Scientist: The target is a DUF5318 domain-containing protein from Actinomycetota.

Target sequence: MSGDIDYRLARNAVVSDLKRGRMSRLDVCDAQPELLRAARNVGTSTGEDCPICEEAKVVLVSFAFGPRLPASGRCLATEQELARLSRRASELACYVVEVCPECSWNHLAKMFLVGGRYRG

Starting minibinder sequence: NLFEMLEKMSNKELEKLAYEMAKKMSPEERYRLAKELIEEVGKTGSFKIQKFLIYFIVFLWILQ

A model of the two together, with the target as the first chain:
């Protein structure tokens, strides 16, 4: 709700720049090995084709961080797991990343704050 | 400033910086920085800042 940010416009601009030759696949298909592992093991499929390779469906991987969580934060498979976590924590920053498990495309999809007052 | 720096850096340099900052920062500092980066990407649509942010949050996750 408050603090929710949707990055679809920025994401579509990157895809457009790639198609126009202003970026290369090397620039955008660089998911770290650990991110790829998370995407393959715990990612939630979106049902939408990867905008870069069109060979796989993109998946979503969520991370939560906050001052009352372990320093490493949490990697979560679903928004339902995130919702469950947020009911127990006072402040969380939650990041959703889309990842293509085939070509390593990745982009920030969504961010939101849970559990406390937004302070800007 | 940081955002101007990030715009000038290669992805390789961004990854290195993200690693070093993830190692040094307290949980509260990490949270505050992540909020600032998120807002800046939302305002500007910056690819470099968004790339740095993903590197940063993954390093936060894998570093103990």
């Amino acid at each position: 709700m408050s603090g929710d940010i949707d990055y679809r416009l920025a994401r579509n601009a990157v895809v457009s720049d790639l198609k126009r030759g202003r970026m290369s696949r090397l620039d955008v298909c660089d998911a770290q090995p650990e991110l790829l592992r998370a995407a393959r093991n715990v990612g939630t499929s979106t049902g939408e084709d990867c905008p870069i390779c069109e060979e796989a469906k993109v998946v979503l991987v969520s991370f939560a961080f906050g001052p009352r969580l372990p320093a490493s934060g949490r990697c979560l498979a679903t928004e339902q797991e995130l919702a469950r976590l947020s009911r127990r924590a006072s402040e969380l920053a939650c990041y959703v990343v889309e990842v293509c498990p085939e070509c390593s495309w990745n982009h920030l999809a969504k961010m939101f704050l849970v559990g406390g007052r937004y302070r800007g | 400033n940081l955002f101007e720096m990030l715009e000038k850096m290669s992805n390789k340099e961004l990854e290195k910086l993200a690693y070093e900052m993830a190692k040094k920062m307290s949980p509260e500092e990490r949270y505050r920085l992540a909020k600032e980066l998120i807002e800046e990407v939302g305002k500007t649509g910056s690819f470099k800042i968004q790339k740095f942010l993903i590197y940063f949050i993954v390093f936060l996750w894998i570093l103990q």

Colleague: Every structure and change in binding here is predicted, not measured.

Scientist: What does L60→I, in the binder's fourth helix, do?

Colleague: The design is predicted to bind about as well as the starting sequence, which stays the baseline. Leucine rests against target F65, and isoleucine keeps that hydrophobic contact while also reaching target S72, with no evident benefit.

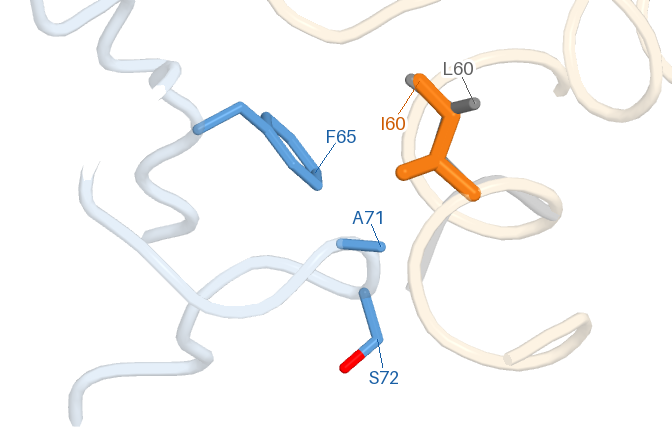
L60→I beside target F65 and S72, with the old side chain gray, the new one orange and target residues blue. The close-ups each come from a single predicted structure, whose polar contacts are dashed; only those that persist from model to model count as bonds in the text.

Scientist: And W61→F, one position along?

Colleague: Predicted binding is essentially unchanged, so tryptophan stays. Its double ring spans target E34, A38, F63 and C75. The smaller phenylalanine covers only F63 and C75, which suggests the other two contacts add little.

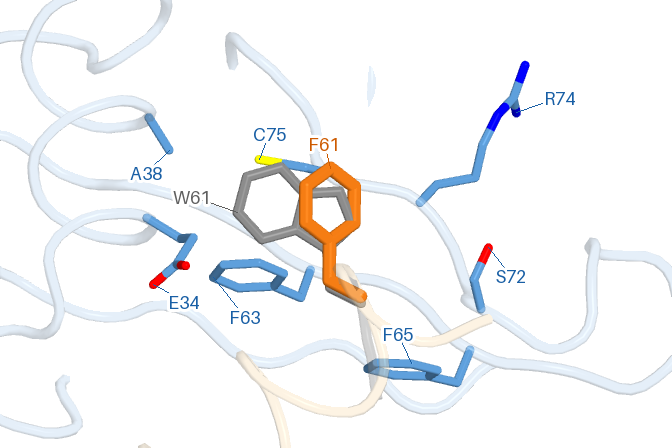
W61→F with target E34, A38, F63 and C75.

Scientist: What about G42→Y + F47→I + I57→H, across helices 3 and 4?

Colleague: That design is predicted to bind far more weakly. Tyrosine leans on target I5, which glycine only grazed. Isoleucine at 47 keeps target V14 and M23 but loses V28, while histidine gives up target F63 and hydrogen-bonds to target Y95. Binder K51 also loses its bond to target N106. Poorer hydrophobic coverage may be the cause, but no single substitution can be blamed.

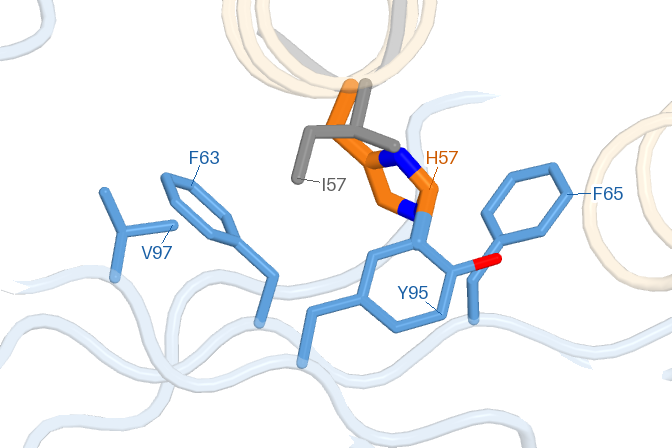
I57→H among target F63, F65, Y95 and V97.

Scientist: How does W61→V fare?

Colleague: It roughly matches the baseline in silico and is not kept. Of tryptophan's four partners, the short valine retains only target F63, so a large ring seems dispensable here.

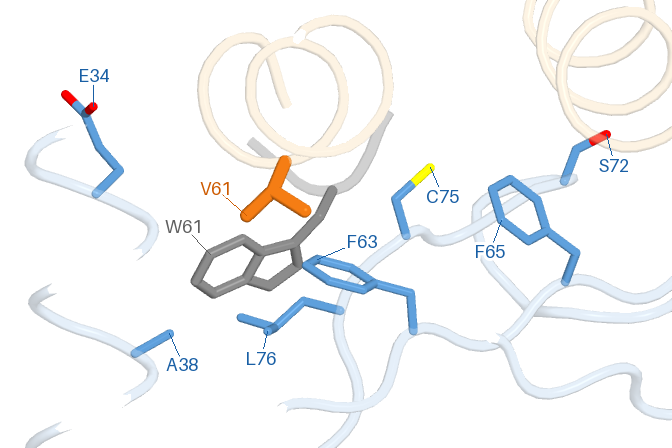
W61→V near target E34, A38, F63 and C75.

Scientist: And a polar ring there, W61→H?

Colleague: It is predicted to bind neither better nor worse, and the baseline stands. Histidine stays against target F63, drops tryptophan's other contacts and hydrogen-bonds to the backbone of target S72. The position appears to tolerate some polarity too.

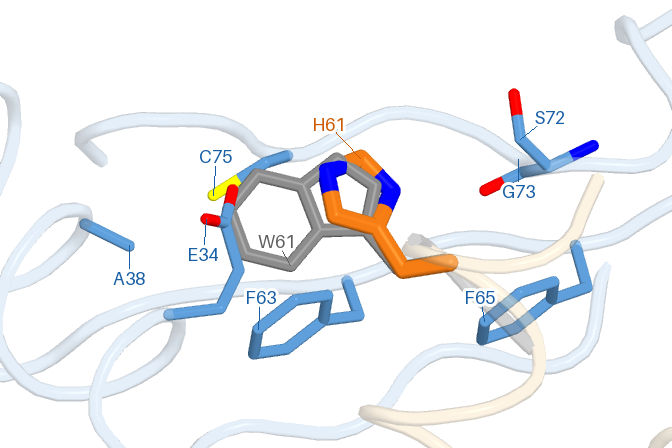
W61→H with target F63, S72 and C75.

Scientist: What happens with V58→S, also in helix 4?

Colleague: The design underperforms badly in silico. Valine sits against target Q32 and L35, whereas serine reaches only Q32. A small hydroxyl side chain probably leaves the target's leucine poorly covered. New polar contacts appear elsewhere, but the bond from binder K51 to target N106 goes.

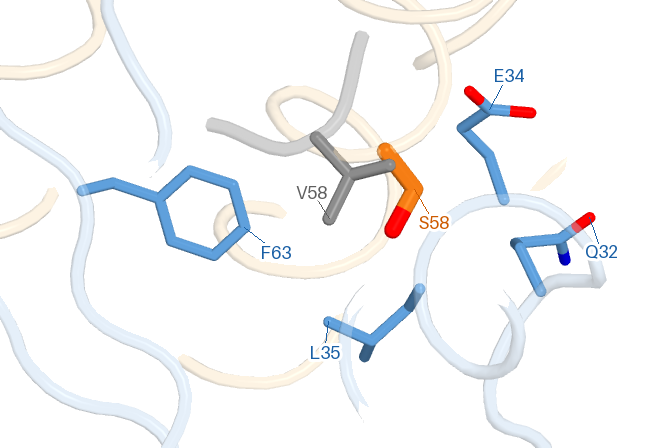
V58→S beside target Q32 and L35.

Scientist: And something larger, V58→H?

Colleague: It is predicted to bind much worse. Histidine touches target Q32 and L35 just as valine does, so those contacts alone don't explain it. Binder I54 loses target V97, hinting that a bulky polar ring disturbs the nearby fit.

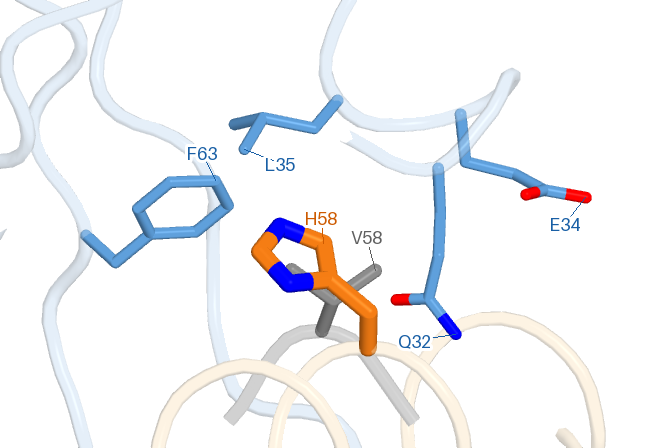
V58→H with target Q32, E34, L35 and F63.

Scientist: What does K51→F do, earlier in that helix?

Colleague: This design is predicted to bind far more weakly. Lysine lies along target D30, forms a salt bridge with it and hydrogen-bonds to target N106. Phenylalanine offers neither a charge nor a side-chain donor, a plausible reason for the loss, though its placement is too uncertain to describe.

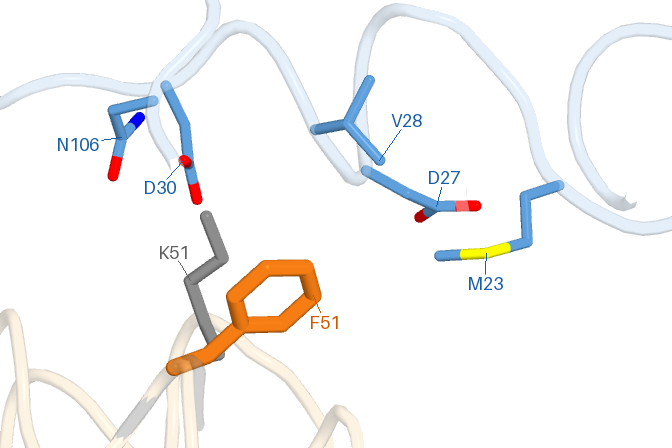
K51→F near target D30 and N106.

Scientist: How about F47→K + V58→I + W61→K?

Colleague: Together they underperform the baseline by a wide margin in silico. Lysine at 47 gains a salt bridge to target D17 but loses target V28. Lysine at 61 pairs with target E34 but leaves target A38, F63 and C75. Isoleucine keeps valine's partners. The substitutions can't be separated, but two new salt bridges are not enough to offset the losses.

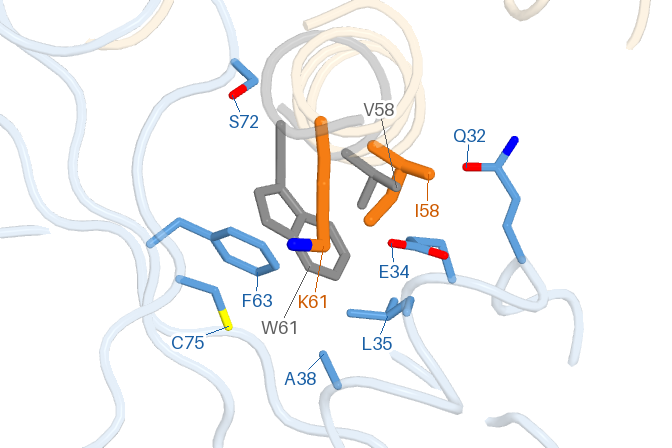
W61→K and V58→I with target Q32, E34, L35 and F63.

Scientist: And G42→Y + I54→Q + V58→Q?

Colleague: The combination is predicted to bind much worse, so the starting sequence remains the baseline. Tyrosine again meets target I5. Glutamine at 54 loses isoleucine's packing against target V97 and H107 and only brushes N106. At 58, glutamine keeps valine's partners and bonds to the backbone of target Q32. Polar amides may suit this largely hydrophobic patch poorly, though neither is tested alone.

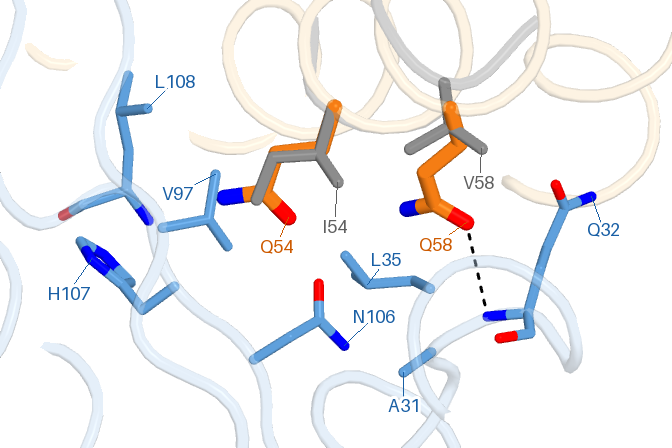
I54→Q and V58→Q among target Q32, L35, V97, N106 and H107.

Scientist: What comes of K35→L + I54→V + L60→F?

Colleague: This design is predicted to bind more tightly, and all three substitutions enter the baseline. In helix 3, lysine lay against target L113, while leucine lightly touches target A93, Y95, M111 and L113. Valine at 54 makes only glancing contacts where isoleucine packed against target V97 and H107. Phenylalanine keeps target F65 and adds S72. Binder Y31 also gains a hydrogen bond, and binder R32 a salt bridge, to target E91. This design alone can't show which substitution helps.

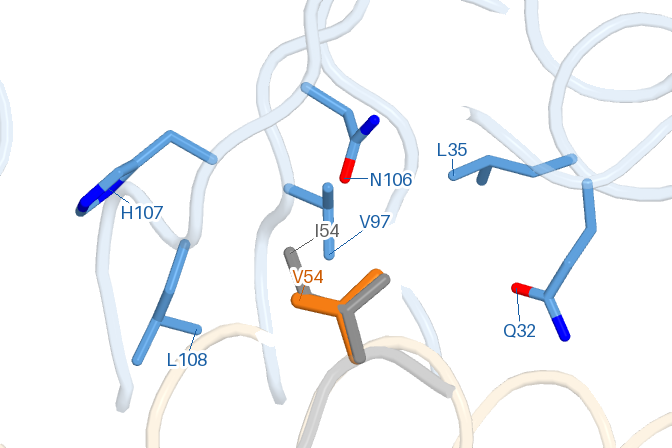
I54→V with target V97, N106, H107 and L108.

Scientist: What if the binder's lysine alone is restored, L35→K?

Colleague: It is predicted to bind worse, so leucine stays. Lysine forms a salt bridge with target E91, but binder R32 loses its own, and binder F60 slips off target S72. This isolates a benefit of leucine, which may better suit the mostly nonpolar target strands nearby while leaving E91 free for the arginine.

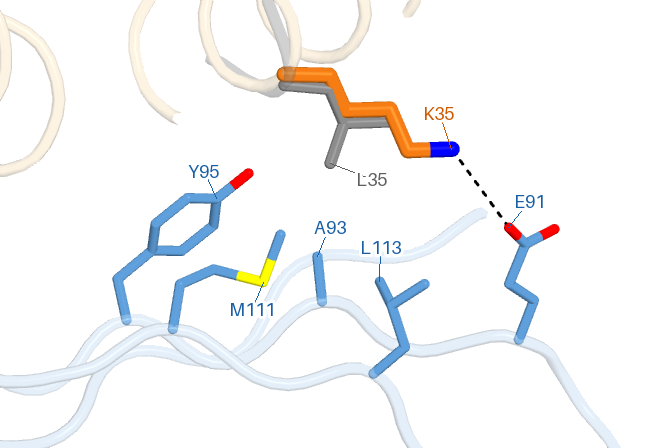
Binder L35→K near target E91, Y95, M111 and L113.

Scientist: What about P27→I + V41→M + Y55→T?

Colleague: It performs on a par with the baseline in silico and isn't carried forward. In helix 3, isoleucine adds target P67 to proline's contact with target A71. Methionine keeps target Y7 and adds L108, while binder I38 loses both. In helix 4, threonine trades tyrosine's hydrogen bond to target D30 for a backbone bond to target Q32. Gains and losses may simply cancel.

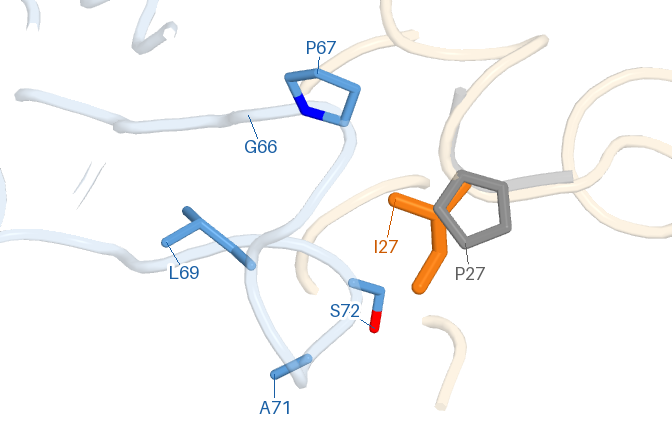
P27→I beside target P67 and A71.

Scientist: And F47→S + Y55→R + I57→T, all in helix 4?

Colleague: That design is predicted to bind far more weakly. Serine scarcely reaches target V14 and M23 and misses V28. Threonine touches target F63 instead of F65 and Y95. Arginine replaces tyrosine's hydrogen bond to target D30 with a salt bridge, while binder K51 loses its packing there and its bond to target N106. Lost hydrophobic contact and competition for D30 are both plausible causes.

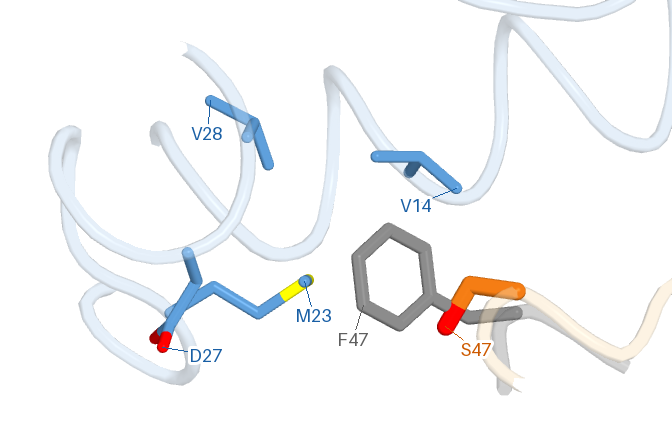
F47→S with target V14, M23 and V28.

Scientist: How does V58→F compare?

Colleague: It underperforms heavily in silico. The ring keeps target Q32 and L35 and adds E34, while binder Y31 loses its bond to target E91. Given the serine and histidine results, this site seems to need a side chain that is both nonpolar and compact.

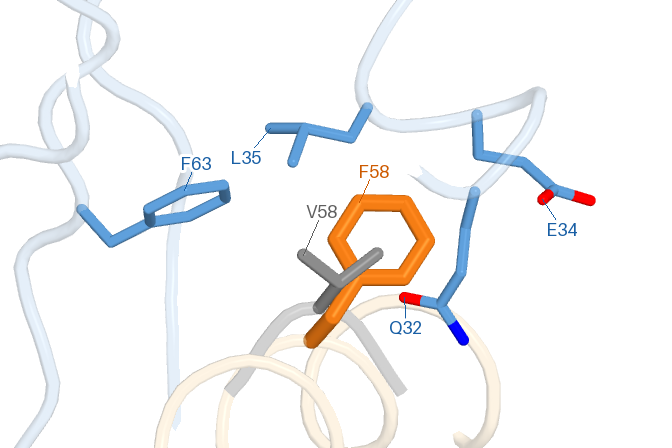
V58→F among target Q32, E34, L35 and F63.

Scientist: What does I38→A do in the binder's third helix?

Colleague: The design is predicted to bind better and becomes the baseline. Isoleucine touched target Y7, Y95, L108 and M111. Alanine packs against only M111 but makes a backbone hydrogen bond to Y7, one the starting design also had. Binder L35 gains a backbone bond to target Y95. The smaller side chain may let the helix settle more favorably against the target.

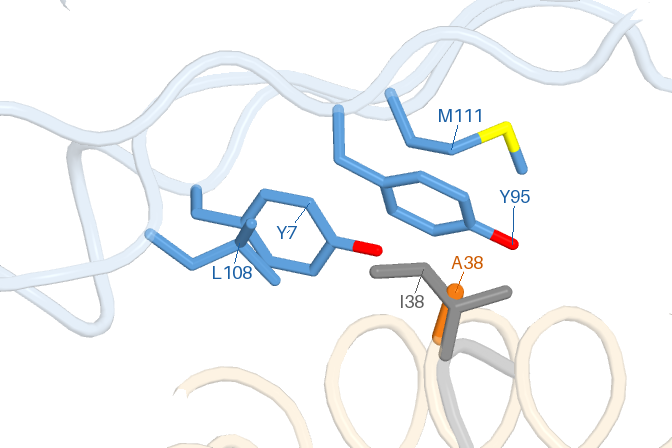
Binder I38→A with target Y7, Y95, L108 and M111.

Scientist: Which design ranks highest overall?

Colleague: The one carrying K35→L + I38→A + I54→V + L60→F. It is predicted to bind far more tightly than the start, with a confidently modelled interface.

Its sequence: NLFEMLEKMSNKELEKLAYEMAKKMSPEERYRLALELAEEVGKTGSFKIQKFLVYFIVFFWILQ

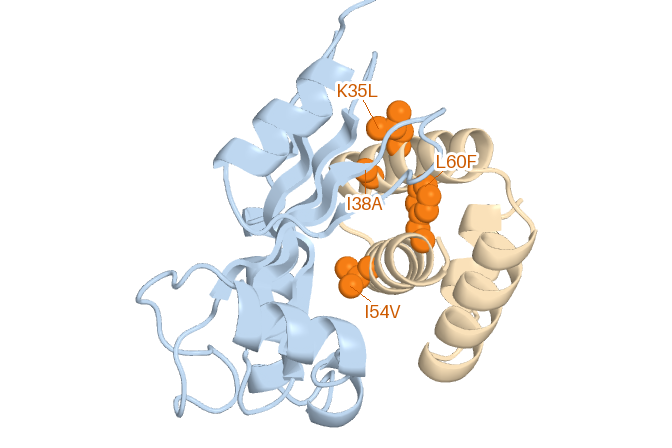
The whole final complex, with the target pale blue, the binder pale orange and side chains that differ from the start as orange spheres.

Scientist: So what does this target want from a binder?

Colleague: The predictions favor an interface carried by binder helices 3 and 4. The clearest preferences are compact, nonpolar valine at 58 against target Q32 and L35, and lysine at 51 pairing with target D30 and N106. In helix 3, they favor leucine over lysine at 35 and alanine over isoleucine at 38.

Hydrophobic side chains also appear preferred at binder 47, against target V14, M23 and V28, at 57, against target F65 and Y95, and at 54, though that evidence comes only from combined substitutions. Binder 60 accepts the nonpolar residues tried, and 61 tolerates phenylalanine, valine or histidine.

The predictions argue against polar or bulky residues at 58, an aromatic replacement for the lysine at 51, and giving up hydrophobic packing for extra salt bridges.